# Mutating a minibinder against a GntR-type helix-turn-helix domain

The target is a bacterial protein containing a GntR-type helix-turn-helix domain, and the starting design is an 87-residue helical minibinder.

Target sequence: MKFQCDSTARTPIYRQLIEQVREAVARGRVQPGDRLPSVRQLSKDLVVNPNTIARAYTELEREGVLNTRPGLGVFIASRQAELTNQARERRLAALIDRFLTEAVHLGFAAEQVTEMLQKRIGQFQFAGTKE

Starting design: MSEENRREFFFAYNAIRRAAREAGEGTPLGKRLLQSAKNFARYFGGDFEEDEEFTEESVREFMRARMPDVSERIRELILELYRELKQ

Folding the sequences together gives this model.
Amino acid sequence: MKFQCDSTARTPIYRQLIEQVREAVARGRVQPGDRLPSVRQLSKDLVVNPNTIARAYTELEREGVLNTRPGLGVFIASRQAELTNQARERRLAALIDRFLTEAVHLGFAAEQVTEMLQKRIGQFQFAGTKE
Amino acid sequence: MSEENRREFFFAYNAIRRAAREAGEGTPLGKRLLQSAKNFARYFGGDFEEDEEFTEESVREFMRARMPDVSERIRELILELYRELKQ
């Protein structure tokens, strides 16, 4: 897995790292059990303060996206069912509402939104997909 | 070499965790030390270069650079625990 940081962006570097890992998992570019670089190695590769990377890894572990195996490394975690189906549905509905609100403000027609979503859905790895 | 480094790593890792237990894991200091142990494990990640040696100096440098919220006295306690575990 390759990371890219933009120190000129408005998004803090640790946030950029978090989102890159999340996206890689969501798109299926990494799988549960895949190993991430150590904080030391990634700091050297990106020329970024180790504290920034440690912050990103701490937040990702808190979210259940990765875990640390002492002496072995940092790994992409297995997805666990930690929320009820109803809680998961509520969380997703809230995100969809925010997305649709912005789409309306940007002037998109409903048919445009649907078509765009269909095209982009295929870029992600959903639970139970045929892959 | 990497097996030796892994053993030395675990002595240091366990020293930090023991310090957290002695501080009381529910206390602010204990929680910081538990997090420091996780940070220690993430920092090295089992990624030792072929010619790299993990030593007490490696532990000292990690604590100095990456445990700024932990007092010098606590850092010295961790080093004492590390030395004890090696024996």

All structures and binding effects described here are computed, not measured.

The binder's first helix lays Phe9, Phe10 and Tyr13 against the target loop around Pro70 and Gly71. From the second helix, binder Arg42 reaches target Thr58, Glu61, Thr68 and Val74, while binder Tyr43 rests on target Val39, Arg40 and Pro50. In the following loop, binder Gly45 and Asp47 engage target Arg35, Ser38 and Gly73. Binder Arg66, on the third helix, meets target Pro50 and Asn51. This design is the first lead.

## Variant 1: Phe10Leu

Phe10Leu is predicted to be neutral. Leucine keeps the contact with target Pro70 and gives up Gly71, against which binder Arg6 now packs. An aromatic ring seems unnecessary here, and the lead is unchanged.

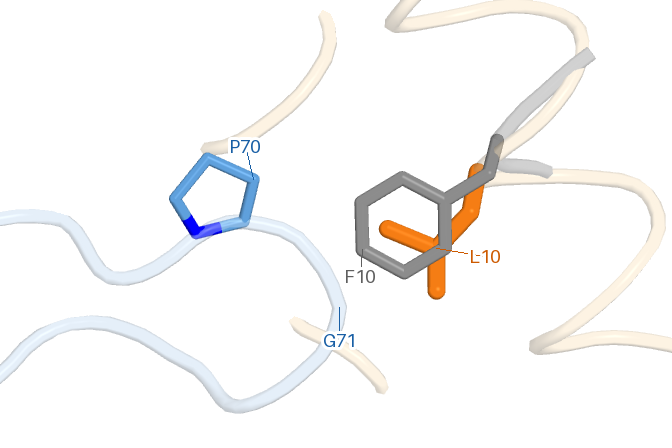
Phe10Leu beside target Pro70 and Gly71, with the old side chain gray, the new one orange and target residues blue. These views use one predicted model apiece and draw its polar contacts as dashes; only those that persist from model to model count as bonds in the text.

## Variant 2: Asn39Leu

Asn39Leu is expected to reduce affinity. Binder Asn39, in the second helix, only grazes target Thr58, yet the leucine variant cannot be placed reliably on the target. So faint a contact does not explain the loss, and asparagine stays.

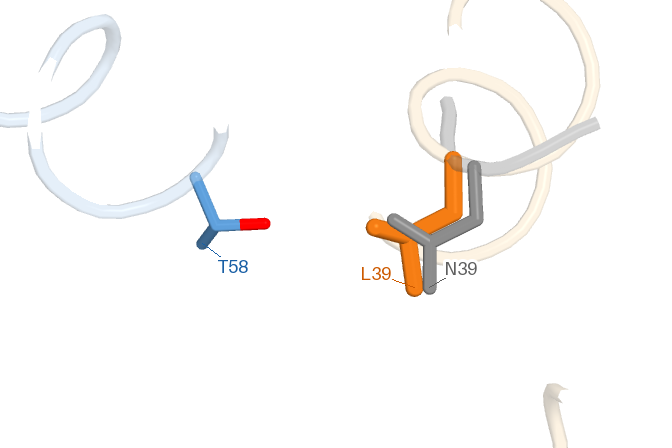
Asn39Leu near target Thr58.

## Variant 3: Gly45Tyr

With Gly45Tyr, the design is less likely to bind, by the model. The loop glycine hydrogen-bonds through its backbone to target Arg35 and Gly73, whereas the variant has no dependable pose. Such a close backbone approach probably leaves no room for a ring, so glycine is kept.

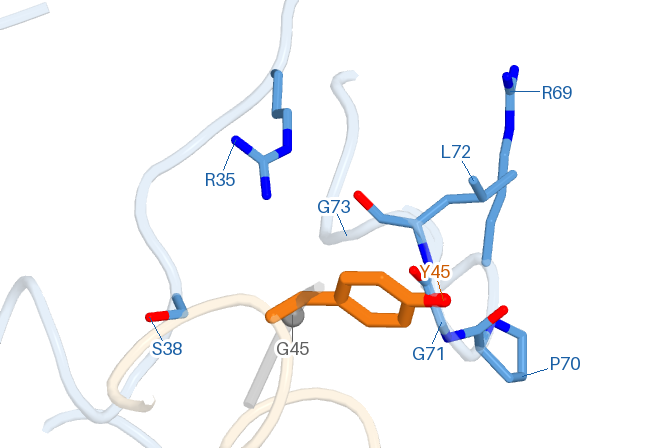
Gly45Tyr laid onto the earlier pose, with target Arg35, Ser38 and Arg69 through Gly73.

## Variant 4: Lys31Arg

Lys31Arg is expected to leave affinity about the same. Neither side chain at this second-helix position touches the target consistently, and the positive charge is conserved. The current lead stands.

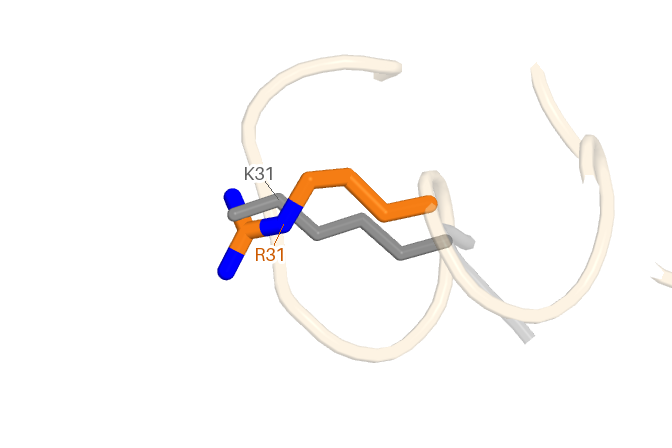
Lys31Arg, with no target residue close enough to draw.

## Variant 5: Phe48Val and Arg66Lys

This pair is predicted to be deleterious. In the current lead, binder Phe48 brushes target Arg40, and binder Arg66 packs against target Pro50 and hydrogen-bonds to Asn51. The variant's placement is uncertain. Lysine may reproduce those contacts poorly, or valine may support the loop less well; both are dropped.

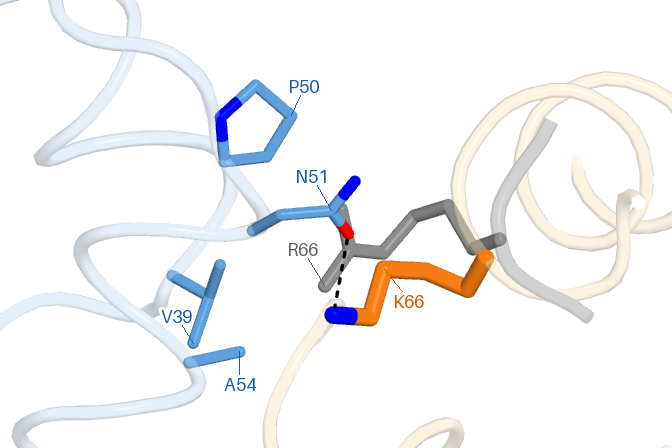
Arg66Lys with target Val39, Pro50, Asn51 and Ala54.

## Variant 6: Phe10Lys and Lys38Gln

Together, these mutations are predicted to be neutral. Binder Lys10 only skims target Pro70 and Gly71. Binder Gln38 trades a faint contact with target Thr68 for a hydrogen bond to target Glu61, while binder Arg42 loses its bond to Thr68. Gains and losses may cancel, and neither mutation is adopted.

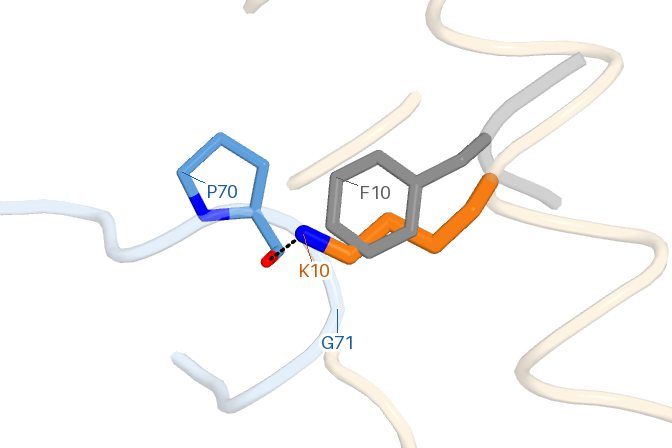
Phe10Lys beside target Pro70 and Gly71.

## Variant 7: Phe44Glu, Gly45Tyr and Asp47Tyr

The model makes this variant less likely to bind. No reliable pose emerges, and the set is discarded. It removes binder Phe44's packing on target Arg40 and the aspartate that pairs with target Arg35 and hydrogen-bonds to Ser38. Gly45Tyr is already unfavorable alone, so the cost of the other mutations is unknown.

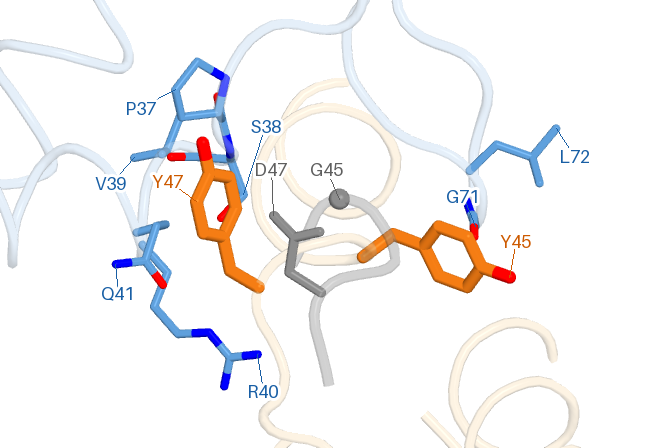
Gly45Tyr and Asp47Tyr laid onto the earlier pose, with target Pro37 through Gln41, Gly71 and Leu72.

## Variant 8: Phe10Leu and Tyr13Ser

Affinity is expected to fall with this pair. Both original rings lie against target Pro70, and the variant finds no settled position. Since Phe10Leu alone is neutral, suspicion falls on Tyr13Ser: serine is probably too small to cover the proline. The current lead remains.

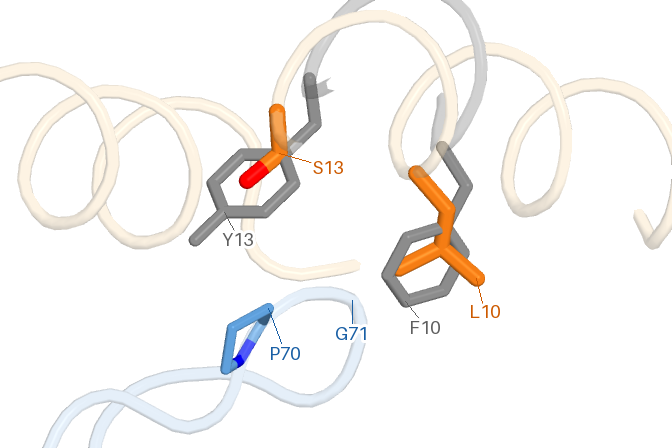
Phe10Leu and Tyr13Ser beside target Pro70 and Gly71.

## Variant 9: Phe10Leu and Ser58Leu

This combination is expected to enhance affinity. Binder Leu10 keeps target Pro70, binder Arg6 gains packing on target Gly71 and Leu72, and binder Arg42 loses its hydrogen bond to target Thr68.

Comparison with variant 1 points to Ser58Leu, alone or in combination, although neither residue at binder position 58 steadily touches the target. Leucine might stabilize the third helix, but the contacts leave the cause open. Both mutations enter the current lead.

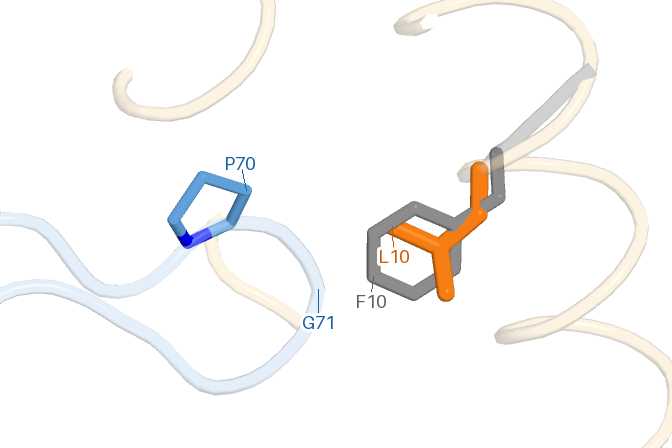
Phe10Leu next to target Pro70 and Gly71.

## Variant 10: Arg6Tyr and Tyr43Gln

These mutations are predicted to be strongly deleterious. The model cannot settle on a complex, and neither is kept. Binder Arg6 had packed against target Gly71 and Leu72, while binder Tyr43 covered target Val39, Arg40 and Pro50. Glutamine plausibly fills that largely nonpolar patch poorly, though Arg6Tyr may share the blame.

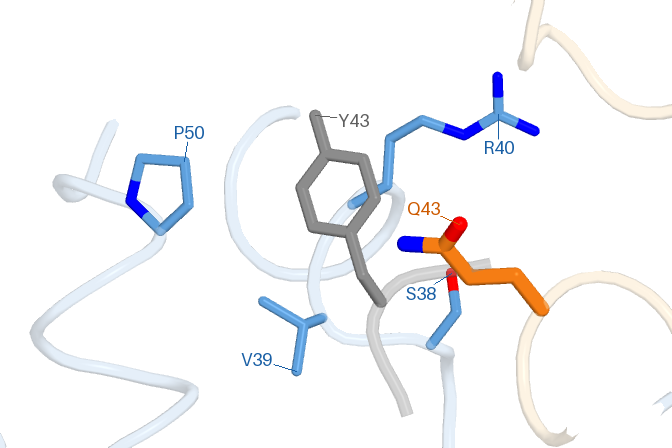
Tyr43Gln laid onto the earlier pose, with target Ser38, Val39, Arg40 and Pro50.

## Variant 11: Arg66Phe

Arg66Phe is expected to enhance affinity greatly. Phenylalanine gives up the hydrogen bond to target Asn51 but packs across Pro50, Asn51 and Ala54. The backbone of binder Ala65 now bonds to Asn51 instead. Binder Glu61 gains a salt bridge to target Arg40, while binder Asp47 loses its backbone bond to that arginine.

The proline and alanine on this target helix apparently suit a flat hydrophobic ring better than a flexible, charged chain. This variant becomes the current lead.

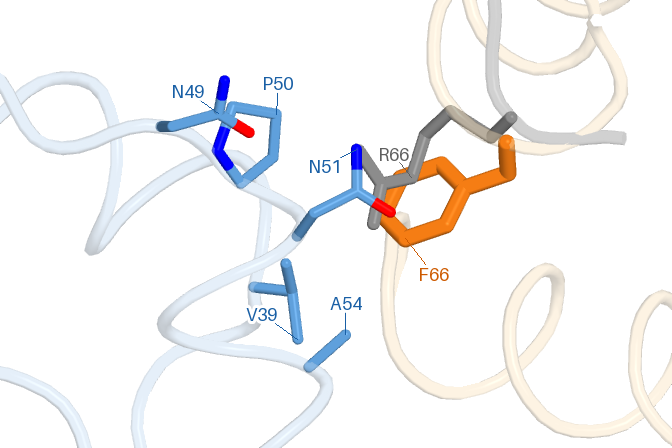
Arg66Phe with target Val39, Asn49, Pro50, Asn51 and Ala54.

## Variant 12: Phe44Gln, Asp47Ile and Glu61Asp

By the model, this design is far less likely to bind. Binder Gln44 hydrogen-bonds to target Arg40 where phenylalanine packed. Binder Ile47 touches target Arg35 but forfeits the salt bridge and the hydrogen bonds to Ser38. The shorter binder Asp61 no longer reaches Arg40, and binder Tyr43 leaves target Pro50.

New backbone bonds from binder Gly45 to target Leu72 and Gly73 do not appear to compensate. Lost charge pairing is a plausible cause, and the set is dropped.

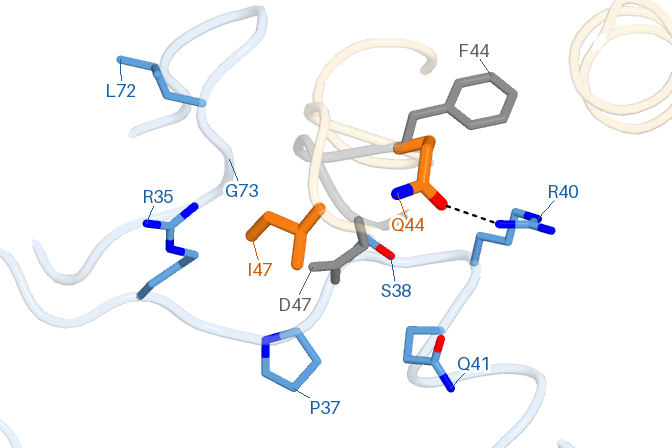
Asp47Ile and Phe44Gln with target Arg35, Ser38, Arg40 and Gly73.

## Variant 13: Arg42Leu, Glu49Ser and Lys86Arg

This trio is predicted to be beneficial. Binder Leu42 retains the backbone bond to target Val39 and packs on target Tyr57 and Thr68, giving up arginine's contacts with Thr58, Glu61 and Val74. Binder Ser49 loses glutamate's salt bridge to target Lys44, and binder position 86 makes no steady contact either way.

Nonpolar packing at position 42 may outweigh the lost polar bonds, but no variant isolates it. All three mutations join the current lead.

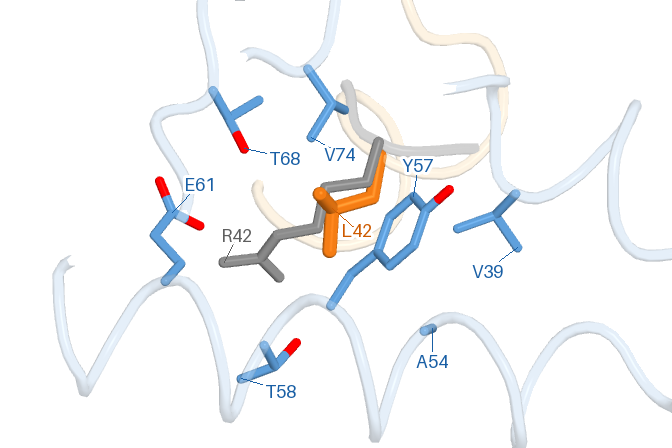
Arg42Leu among target Val39, Tyr57, Thr58, Glu61, Thr68 and Val74.

## Variant 14: Phe9Tyr, Leu42Lys and Tyr43Thr

A large drop in affinity is expected for this set. Its pose is unresolved, and the current lead is retained. The mutations add a hydroxyl near target Pro70 and Gly71, restore a charge near target Tyr57, and remove the ring covering target Val39 and Pro50. The last change echoes variant 10, though any could contribute.

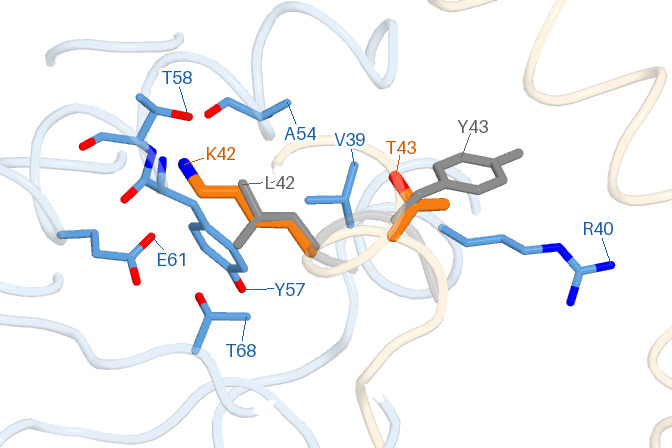
Leu42Lys and Tyr43Thr laid onto the earlier pose, with target Val39, Arg40, Tyr57 and Thr68.

## Variant 15: Tyr13Asn and Glu61Arg

The prediction for this pair is strongly deleterious. Binder Asn13 loses hold of target Pro70, and binder Arg61 replaces the salt bridge to target Arg40 with a potentially repulsive like charge. Binder Phe66 also loses target Ala54. New contacts, from binder Leu10 to Pro70 and binder Lys38 to target Glu61, seem insufficient. Neither mutation is carried forward.

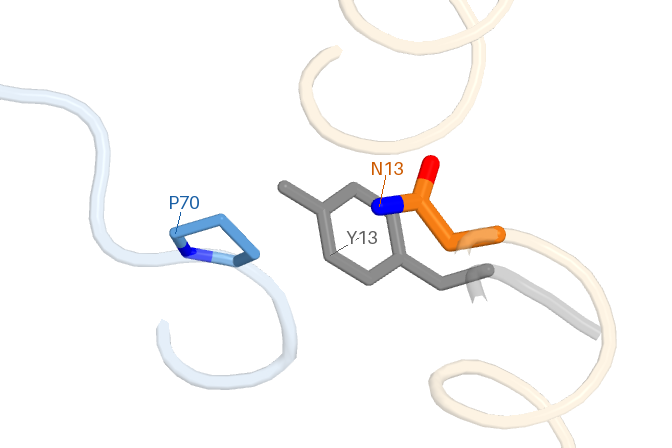
Tyr13Asn beside target Pro70.

## Variant 16: Gln35Val, Leu58Tyr and Phe66Asn

This variant is much less likely to bind, by the model. Binder positions 35 and 58 lose faint contacts with target Thr58 and Arg40, respectively. Binder Asn66 merely brushes target Asn51, and the bonds from binder Glu61 and Ala65 vanish. This undoes much of what Arg66Phe brought, suggesting that the ring matters, although the effects are not separated. The set is rejected.

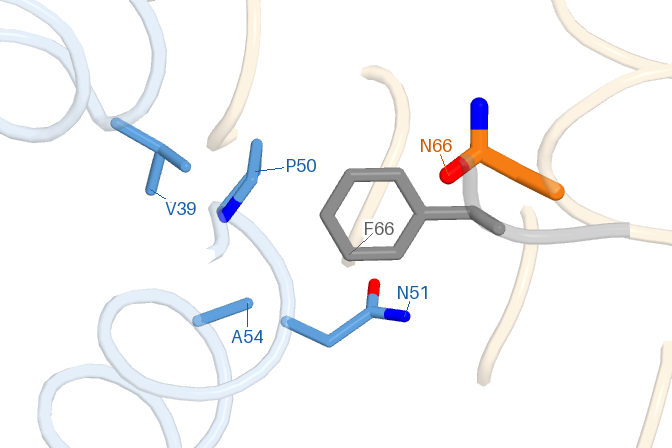
Phe66Asn with target Val39, Pro50, Asn51 and Ala54.

## The final design

The best design is variant 13, carrying Phe10Leu, Arg42Leu, Glu49Ser, Ser58Leu, Arg66Phe and Lys86Arg. It is predicted to bind far better than the start, with a confidently modelled interface.

Final sequence: MSEENRREFLFAYNAIRRAAREAGEGTPLGKRLLQSAKNFALYFGGDFSEDEEFTEELVREFMRAFMPDVSERIRELILELYRELRQ

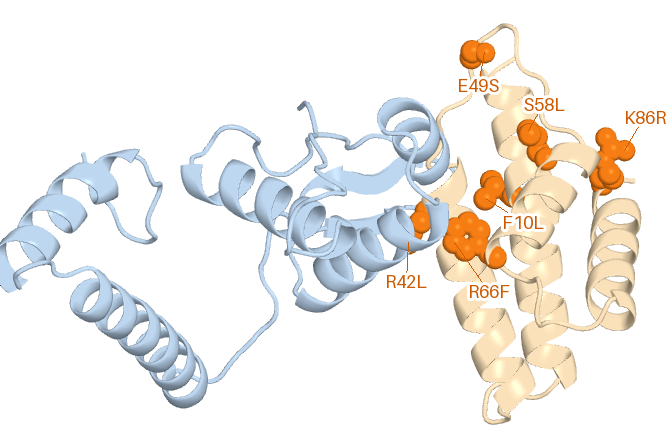
The final complex, with the target pale blue, the binder pale orange and side chains that differ from the start as orange spheres.

## What this target wants from a binder

The predictions favor hydrophobic cover on the target's exposed prolines and their neighbors. The clearest case is binder Phe66 over target Pro50, Asn51 and Ala54. Binder Tyr43 spans target Val39 to Pro50, and binder Phe9 and Tyr13 cover Pro70, with Arg6 alongside at Gly71 and Leu72. Position 10 is tolerant. Leucines at binder positions 42 and 58 belong to improved variants, though their individual roles are less certain.

Around the target's arginines, the predictions favor acidic partners: binder Asp47 for Arg35 and Ser38, and binder Glu52 and Glu61 for Arg40, with Phe44 packed against it. Glycine at binder position 45 lets the backbone meet target Gly73.

The model disfavors tyrosine at binder position 45 and leucine at 39. Judging from combined mutations, it also argues against smaller polar residues at 13, 43 and 66, and against removing, shortening or reversing the acidic side chains at 47 and 61.